Biochemist: What makes this site hard to bind? The target is an SMI1-KNR4 cell-wall domain from Eubacteriales, and its helices offer acidic side chains right beside greasy ones, with small hydroxyl groups in between. A binder has to pack without burying charge badly.

Structural biologist: Yes, and each loop must find its own balance. Both the structures and the outcomes we discuss are computed, not measured, so experiments could show different binding effects.

Biochemist: The binder is a nanobody, numbered sequentially along the chain shown.

Target sequence: MNKEIMKLTQTMKYNSFSSEETIKSVELEIDMIFPTQYREFMLETNGAEGNIGQNSYLAIWSIEEIVSLNIDGKVEEFTPELVQFASDGGGMAYAFDKRDKEISIVAIPDDSIHIEDAEFLGKTFQEFLQYLYDTE

Starting binder sequence: QVQLQESGGGLVQAGGSLRLSCAASGSISRIVLMGWYRQAPGKQREFVAISLIKTISYAGSVKGRFTISRDNAKNTVYLQMNSLEPEDTAVYYCNVVDGGTGYWGQGTQVTVSA

Predicted complex (target, then binder):
Amino acid sequence: MNKEIMKLTQTMKYNSFSSEETIKSVELEIDMIFPTQYREFMLETNGAEGNIGQNSYLAIWSIEEIVSLNIDGKVEEFTPELVQFASDGGGMAYAFDKRDKEISIVAIPDDSIHIEDAEFLGKTFQEFLQYLYDTE
Amino acid sequence: QVQLQESGGGLVQAGGSLRLSCAASGSISRIVLMGWYRQAPGKQREFVAISLIKTISYAGSVKGRFTISRDNAKNTVYLQMNSLEPEDTAVYYCNVVDGGTGYWGQGTQVTVSA
């Protein structure tokens, strides 16, 4: 992972590492290529959980959990434009948004069934982390 | 909670075959991922094979020799291992994701003698 992502996540607890093969299998299952910065982070950490910045909590799910958690959340049924990969532990999900050519990151309430409830947070994984880190 | 029971390991000569089984039991909601990992002494645990809903994937070192399969009615995953080589010697671990939670078996030893 790059040094800025390492700094933004230094207060979080990393999981164990993952593998290229596991990540590729999940990408095929969800029919989406993960953004490069997120893929690199997941290879080293396989997710993380904890405080980010002064006022945010972030739980980035392990790669093995993504498909199951998107099924449980009925994401394909209600917001097929999204793939959820994280939460704030308090009712917000974070998701990759596949509507545009480049994958972006949004927040959506975990009980929402409407894509209109999604709020743009960043164009990259680093921008997403910076947004949460800077939240007052 | 989900409990995993692995079986089918043992000692085999190079070129031989073994079939591993892993049965999930307990409070099962929805098993999405079943897979196999292995760990040789002094090495990190490594991916062997994974079965999701639509996809099956193998590590390059076992592709063509190993076959993963599932019996969803029995909540059981299998690993058919053919043309075994001494470098396949490891403890093999079952991995299951149920309801967003990952579970690991205790492991079963596979030893391949020259």

Biochemist: The starting binder is the current lead. The first candidate pairs threonine in place of Ile53, in CDR2, with aspartate in place of Gly102, in CDR3. True or false: the pair is predicted to strengthen binding.

Structural biologist: False; predicted binding gets far weaker, and the current lead stays. Ile53 gives a backbone hydrogen bond to target Glu29, while Gly102 only grazes Glu65. The model places neither new residue confidently. Aspartate may suffer from charge repulsion near Glu65, but the pair can't be separated.

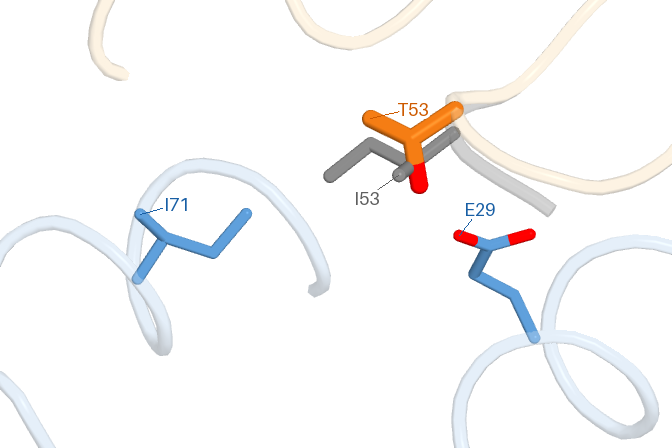
Threonine in place of Ile53, laid onto the earlier design's pose, near target Glu29 and Ile71; old side chain gray, new one orange, target residues blue. Only one of the repeated predictions is pictured each time, with dashes for its possible hydrogen bonds; the text counts only contacts that most of the models share.

Biochemist: What is the expected affinity change for alanine in place of Leu33, in CDR1?

Structural biologist: A decrease, so the current lead is kept. Leu33 packs against target Glu64, and the alanine has no reliable modelled position. The likely reason is size: alanine has much less side chain to pack with.

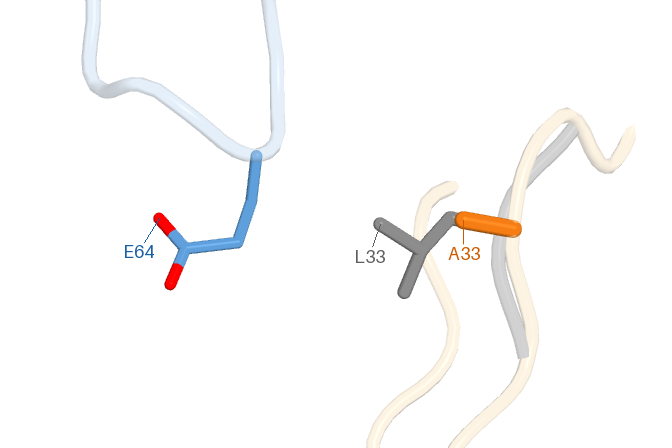
Alanine in place of Leu33, laid onto the earlier design's pose, with target Glu64.

Biochemist: Next, two CDR2 replacements together: asparagine in place of Ile50 and proline in place of Leu52. Do they reduce the predicted hold on the target?

Structural biologist: Yes, the predicted hold is greatly reduced, and the lead is unchanged. Ile50 sits lightly against target Thr22 and Ser25; Leu52 packs on Ser25, Val26, Glu29 and Val67. Neither new residue is placed with confidence. Polar asparagine and rigid proline probably suit this packing poorly, though their shares are unknown.

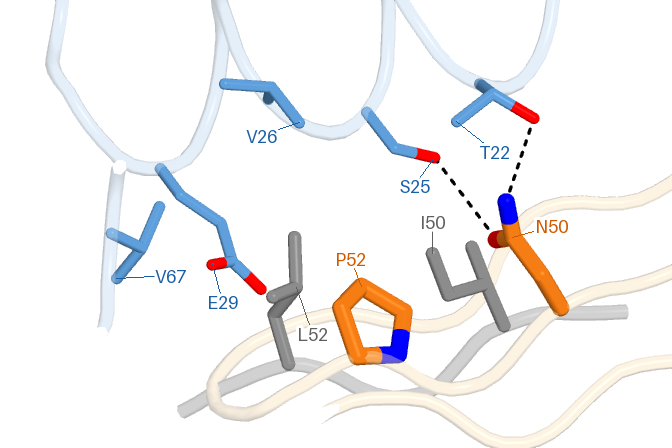
Proline in place of Leu52 and asparagine in place of Ile50, with target Thr22, Ser25, Val26, Glu29 and Val67.

Biochemist: Suppose valine alone is introduced in place of Leu52. What would happen to binding?

Structural biologist: It would likely improve, and this candidate becomes the current lead. Oddly, Val52 keeps only the packing on target Glu29, giving up Ser25, Val26 and Val67. Elsewhere, the binder's Phe47 gains packing on Ser19, and Thr55 on Glu29. Perhaps the smaller side chain lets its neighbors settle closer.

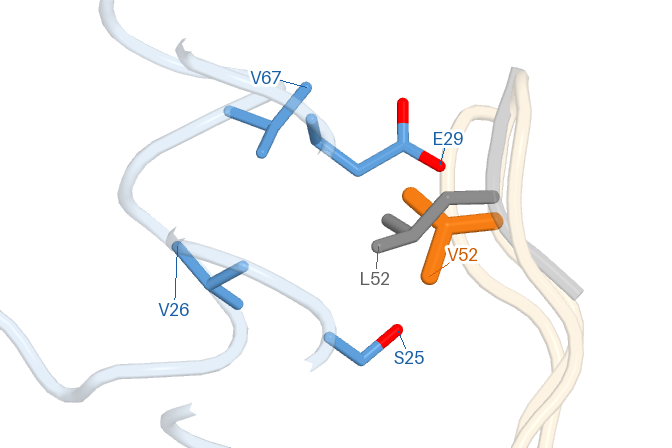
Valine in place of Leu52, with target Ser25, Val26, Glu29 and Val67.

Biochemist: State how phenylalanine in place of Ile50, in CDR2, alters the predicted interaction.

Structural biologist: The interaction is strongly diminished in the prediction, so the valine-52 design remains the lead. In it, Ile50 packs on target Thr22; the phenylalanine can't be placed confidently. The larger aromatic ring is probably too bulky here.

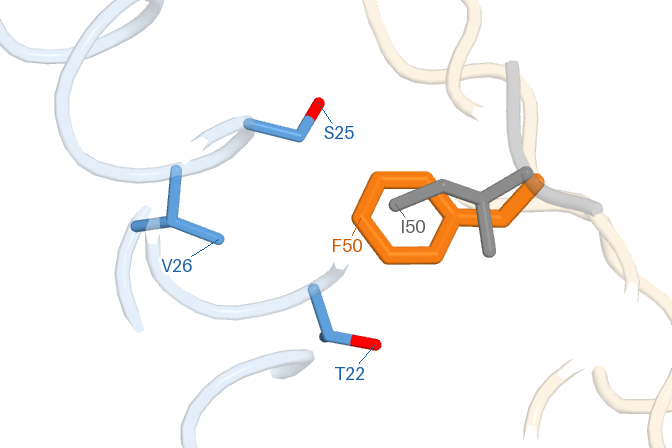
Phenylalanine in place of Ile50, with target Thr22, Ser25 and Val26.

Biochemist: Now leucine in place of Val52, together with arginine in place of Lys54, also in CDR2. True or false: this pair is predicted to strengthen binding.

Structural biologist: False; predicted binding gets weaker, and the lead stands. Leu52 regains packing on target Ser25, Val26 and Val67 while keeping Glu29. Arg54 keeps the backbone and side-chain hydrogen bonds to Glu29 but loses its packing there, as does Thr55. Leucine's extra contacts evidently don't compensate, though the pair leaves each effect unresolved.

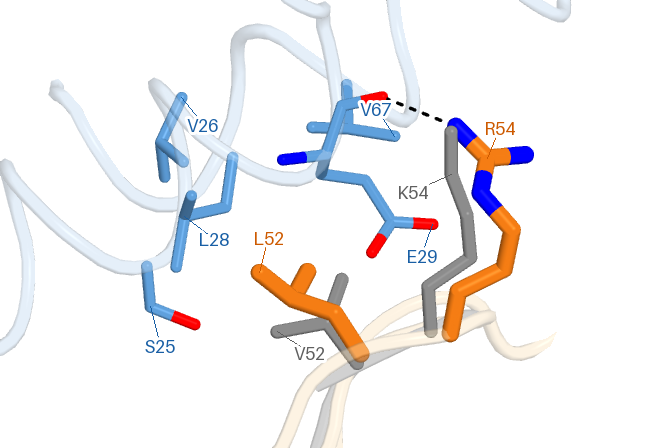
Leucine in place of Val52 and arginine in place of Lys54, with target Ser25, Val26, Leu28, Glu29 and Val67.

Biochemist: What is the expected affinity change for glutamate in place of Arg30, in CDR1, combined with leucine in place of Asn95, in CDR3?

Structural biologist: A large increase, and the pair is carried forward in a new lead. Arg30 packs on target Ile71 and forms a salt bridge with Asp72; Glu30 merely grazes Ile71. Asn95 hardly meets Glu64, whereas Leu95 packs on it. Tyr37 also gains packing on Glu64, and Phe47 on Thr22. The added packing may outweigh the lost salt bridge, but neither replacement is tested alone.

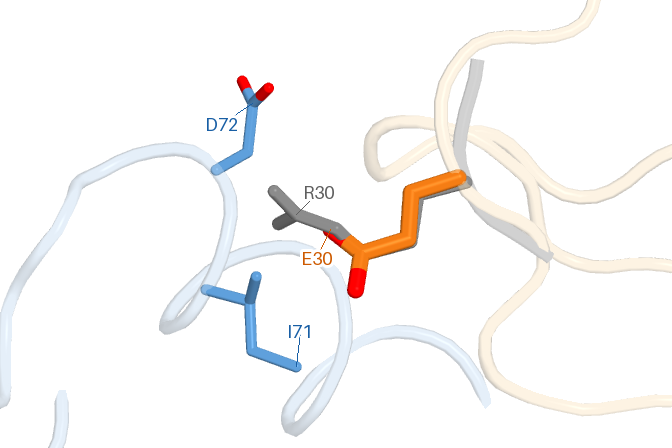
Glutamate in place of Arg30, with target Ile71 and Asp72.

Biochemist: Does serine in place of Gly102, in CDR3, reduce how well the binder is predicted to hold on?

Structural biologist: No, the predicted hold becomes firmer, and Ser102 joins the current lead. Gly102 reaches target Glu65 through a backbone hydrogen bond; Ser102 does so through its side chain. A small, uncharged hydroxyl plausibly suits an acidic partner.

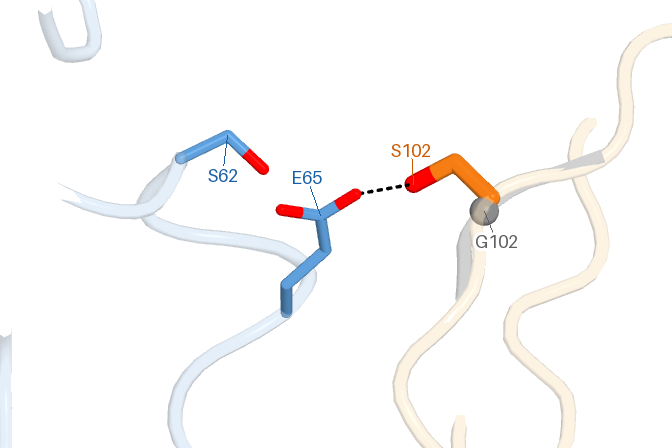
Serine in place of Gly102, with target Ser62 and Glu65.

Biochemist: Suppose aspartate replaces Val32, in CDR1. What would happen to binding?

Structural biologist: It would probably weaken a great deal, so the lead is retained. Val32 packs on target Val67, Ser68 and Ile71. Asp32 gains a hydrogen bond to Ser68 and still packs there, but loses both greasy partners; Phe47 also loses Thr22. A negative charge is likely a poor match for that greasy patch.

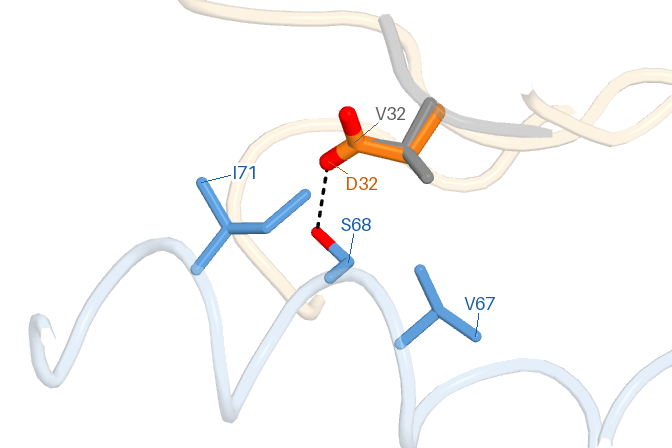
Aspartate in place of Val32, with target Val67, Ser68 and Ile71.

Biochemist: State how serine in place of Thr55, in CDR2, and tyrosine in place of Gly100, in CDR3, together alter the predicted interaction.

Structural biologist: The predicted interaction is strongly diminished, and the lead stays. Ser55 keeps Thr55's hydrogen bonds to target Ser25 and Glu29 but loses packing on Leu28 and Glu29, consistent with its missing methyl group. Tyr100 packs on Leu69 but gives up Gly100's backbone hydrogen bonds to Ser68 and Asp72. Gly99 picks up one to Ser68, while Lys54 loses its side-chain hydrogen bond to Glu29's backbone. The two replacements can't be ranked.

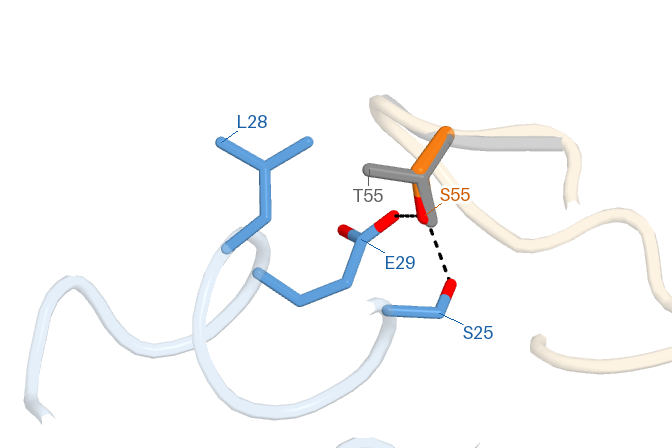
Serine in place of Thr55, with target Ser25, Leu28 and Glu29.

Biochemist: True or false: tryptophan in place of Val32, in CDR1, is predicted to strengthen binding.

Structural biologist: False; predicted binding gets far weaker, and Val32 remains in the lead. Trp32 still packs on target Ser68 and Ile71 but loses Val67, even as Ser102 gains a backbone hydrogen bond to Glu65. Tryptophan is probably too large here, though the contacts alone don't account for so big a loss.

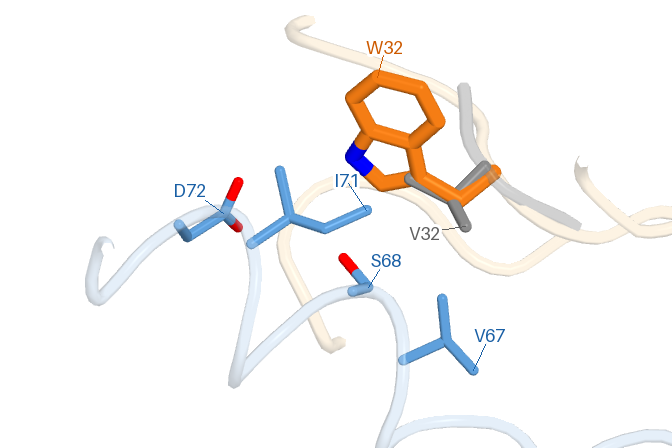
Tryptophan in place of Val32, with target Val67, Ser68, Ile71 and Asp72.

Biochemist: What is the expected affinity change for tryptophan in place of Gly99, in CDR3?

Structural biologist: A decrease; the lead is unchanged. Gly99 comes only lightly against target Ser68 and Asp72, while Trp99 packs on Asp72. That is more contact, but a bulky, mostly greasy ring against a charged residue may be a poor trade.

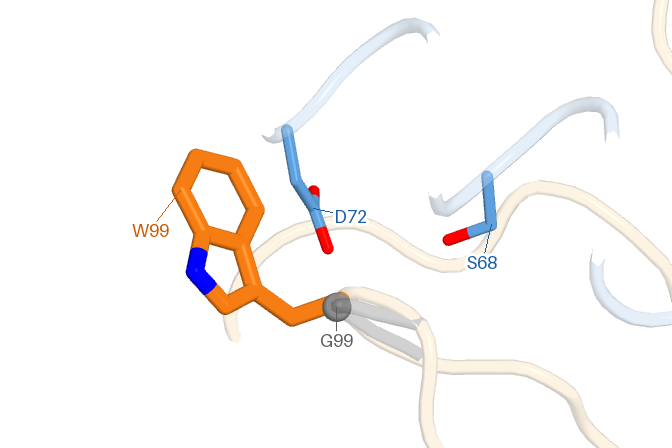
Tryptophan in place of Gly99, with target Ser68 and Asp72.

Biochemist: Does phenylalanine in place of Leu95, in CDR3, reduce the predicted hold?

Structural biologist: No, the predicted hold is essentially unaffected, and the lead keeps Leu95. Both side chains pack on target Glu64, and Ser57 gains packing on Glu21. Either greasy side chain seems able to do this job.

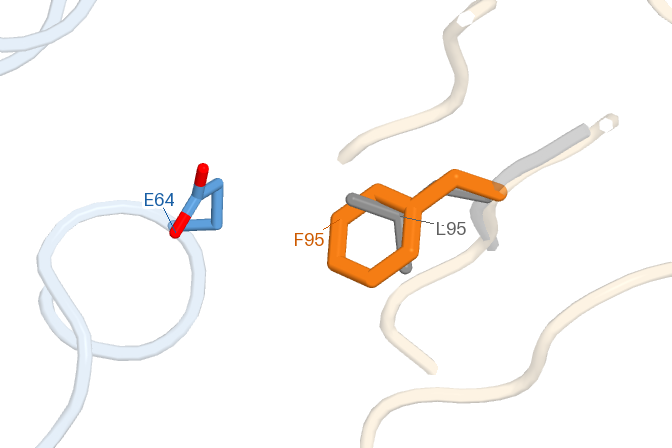
Phenylalanine in place of Leu95, with target Glu64.

Biochemist: Suppose isoleucine replaces Lys54, in CDR2, while valine replaces Gly100, in CDR3. What would happen to binding?

Structural biologist: It would probably weaken, so the lead is kept. Ile54 retains the backbone hydrogen bond to target Glu29 and the packing on it, but its greasy side chain can't make lysine's hydrogen bond to Glu29's backbone. Val100 packs on Leu69 and Asp72 but loses glycine's backbone hydrogen bonds to Ser68 and Asp72; Gly99 gains one to Ser68. The loss can't be divided between them.

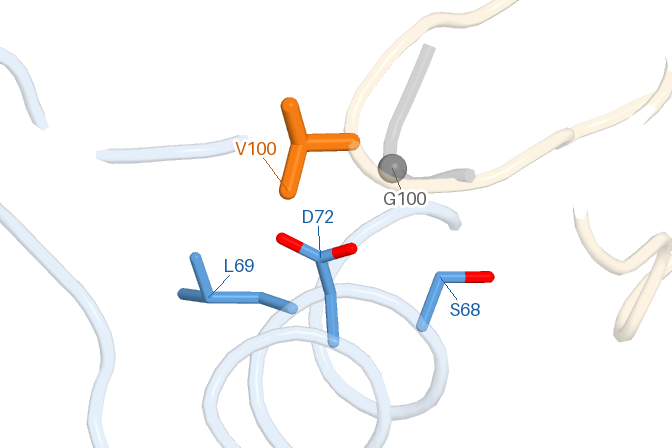
Valine in place of Gly100, with target Ser68, Leu69 and Asp72.

Biochemist: State how threonine in place of Ile53, in CDR2, and leucine in place of Val97, in CDR3, alter the predicted interaction.

Structural biologist: It is strongly diminished in the prediction, and the lead stands. Ile53 supplies a backbone hydrogen bond to target Glu29, and Val97 packs on Glu64 and Glu65. Neither new residue has a trustworthy modelled position, so the contacts don't explain the loss. Threonine at 53 has now appeared in two weakened pairs, never alone.

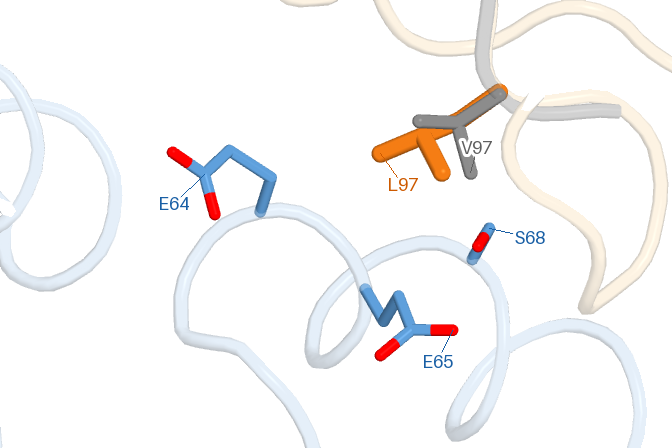
Leucine in place of Val97, with target Glu64, Glu65 and Ser68.

Biochemist: True or false: leucine in place of Thr55, in CDR2, is predicted to strengthen binding.

Structural biologist: False; predicted binding gets far weaker, and Thr55 stays in the lead. Leu55 still packs on target Leu28 and Glu29 but loses every hydrogen bond Thr55 makes to Ser25 and Glu29. Ile53 and Lys54 lose their backbone hydrogen bonds to Glu29, and Phe47 its packing on Thr22. New packing by Ile53 on Glu29, and new Ser102 contacts with Glu65, don't make up for it. The missing hydroxyl is the likely cause.

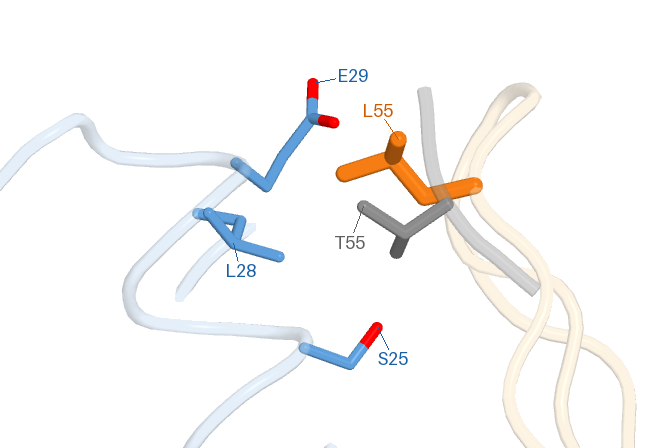
Leucine in place of Thr55, with target Ser25, Leu28 and Glu29.

Biochemist: What is the expected affinity change for phenylalanine alone in place of Gly100, in CDR3?

Structural biologist: A large decrease; the lead keeps its glycine. Phe100 packs on target Leu69 and Asp72 but loses the backbone hydrogen bonds to Ser68 and Asp72, with Gly99 recovering one to Ser68. The bulky ring probably disturbs a place where glycine's backbone does the work.

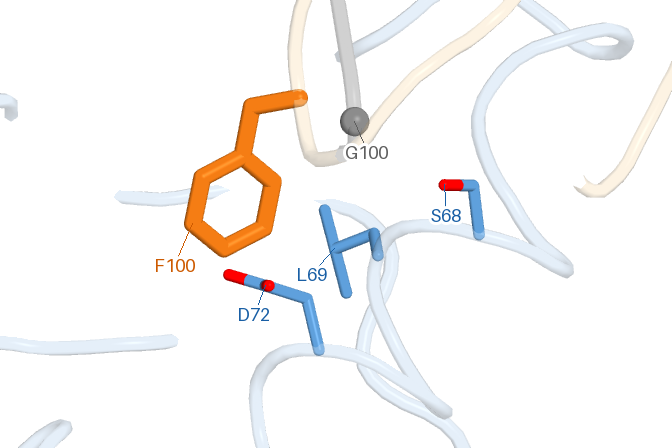
Phenylalanine in place of Gly100, with target Ser68, Leu69 and Asp72.

Biochemist: Do isoleucine in place of Leu33, in CDR1, and tryptophan in place of Gly100, in CDR3, together reduce the predicted hold?

Structural biologist: Yes, the predicted hold is greatly reduced, and the lead is unchanged. Leu33's packing on target Glu64 and Gly100's backbone hydrogen bonds to Ser68 and Asp72 have no confident counterpart in the new model. Tryptophan's bulk is a plausible problem, but isoleucine's share is unknown.

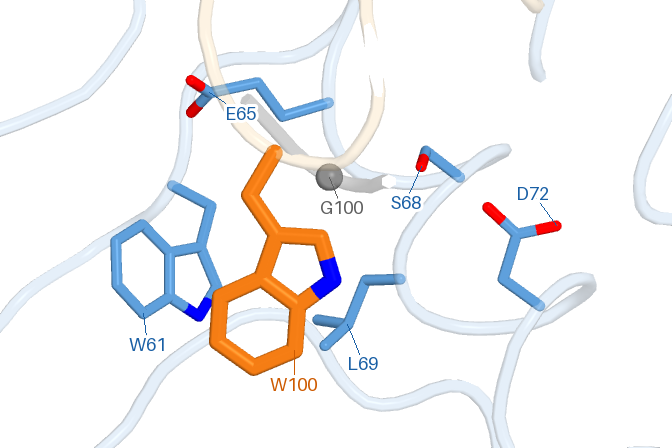
Tryptophan in place of Gly100, with target Trp61, Glu65, Ser68, Leu69 and Asp72.

Biochemist: So which design stands as the overall best?

Structural biologist: The one carrying Glu30, Val52, Leu95 and Ser102. It is predicted to bind far better than the starting binder.

Best binder sequence: QVQLQESGGGLVQAGGSLRLSCAASGSISEIVLMGWYRQAPGKQREFVAISVIKTISYAGSVKGRFTISRDNAKNTVYLQMNSLEPEDTAVYYCLVVDGGTSYWGQGTQVTVSA

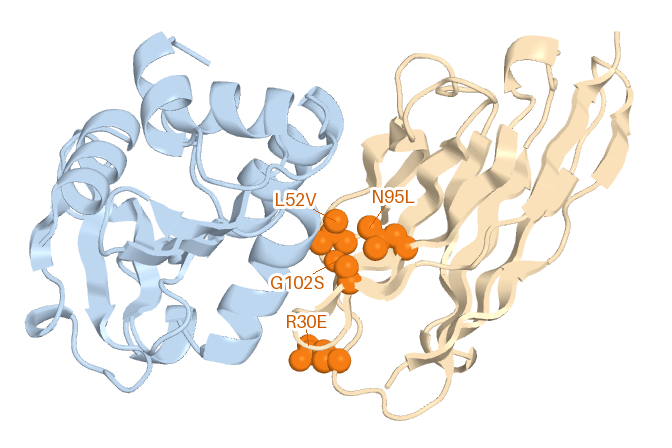
The whole final complex, target pale blue and binder pale orange, with side chains that differ from the start as orange spheres.

Biochemist: What does this target want from a binder?

Structural biologist: In CDR2, the predictions favor a compact greasy residue at 50, with phenylalanine disfavored, and valine over leucine at 52. Threonine at 55 combines hydrogen bonding with packing near target Ser25, Leu28 and Glu29; leucine fails alone, and serine fails in a pair. Lysine at 54 and isoleucine at 53 look worth keeping, though their alternatives are tested only in pairs.

Biochemist: And the other loops?

Structural biologist: In CDR1, the predictions favor valine at 32 against Val67, Ser68 and Ile71, avoiding both charge and great bulk. Leucine at 33 beats alanine against Glu64. In CDR3, leucine or phenylalanine serves at 95, although leucine's original benefit arrives together with glutamate at 30. Valine at 97 is the safer choice, on paired evidence only. Glycine suits 99 and especially 100, where phenylalanine alone is costly and every other replacement loses in a pair. Serine at 102 suits Glu65; aspartate there appears only in a weakened pair. The broader lesson is that more contact isn't automatically better: the predictions favor side chains that fit while preserving the hydrogen bonds around them.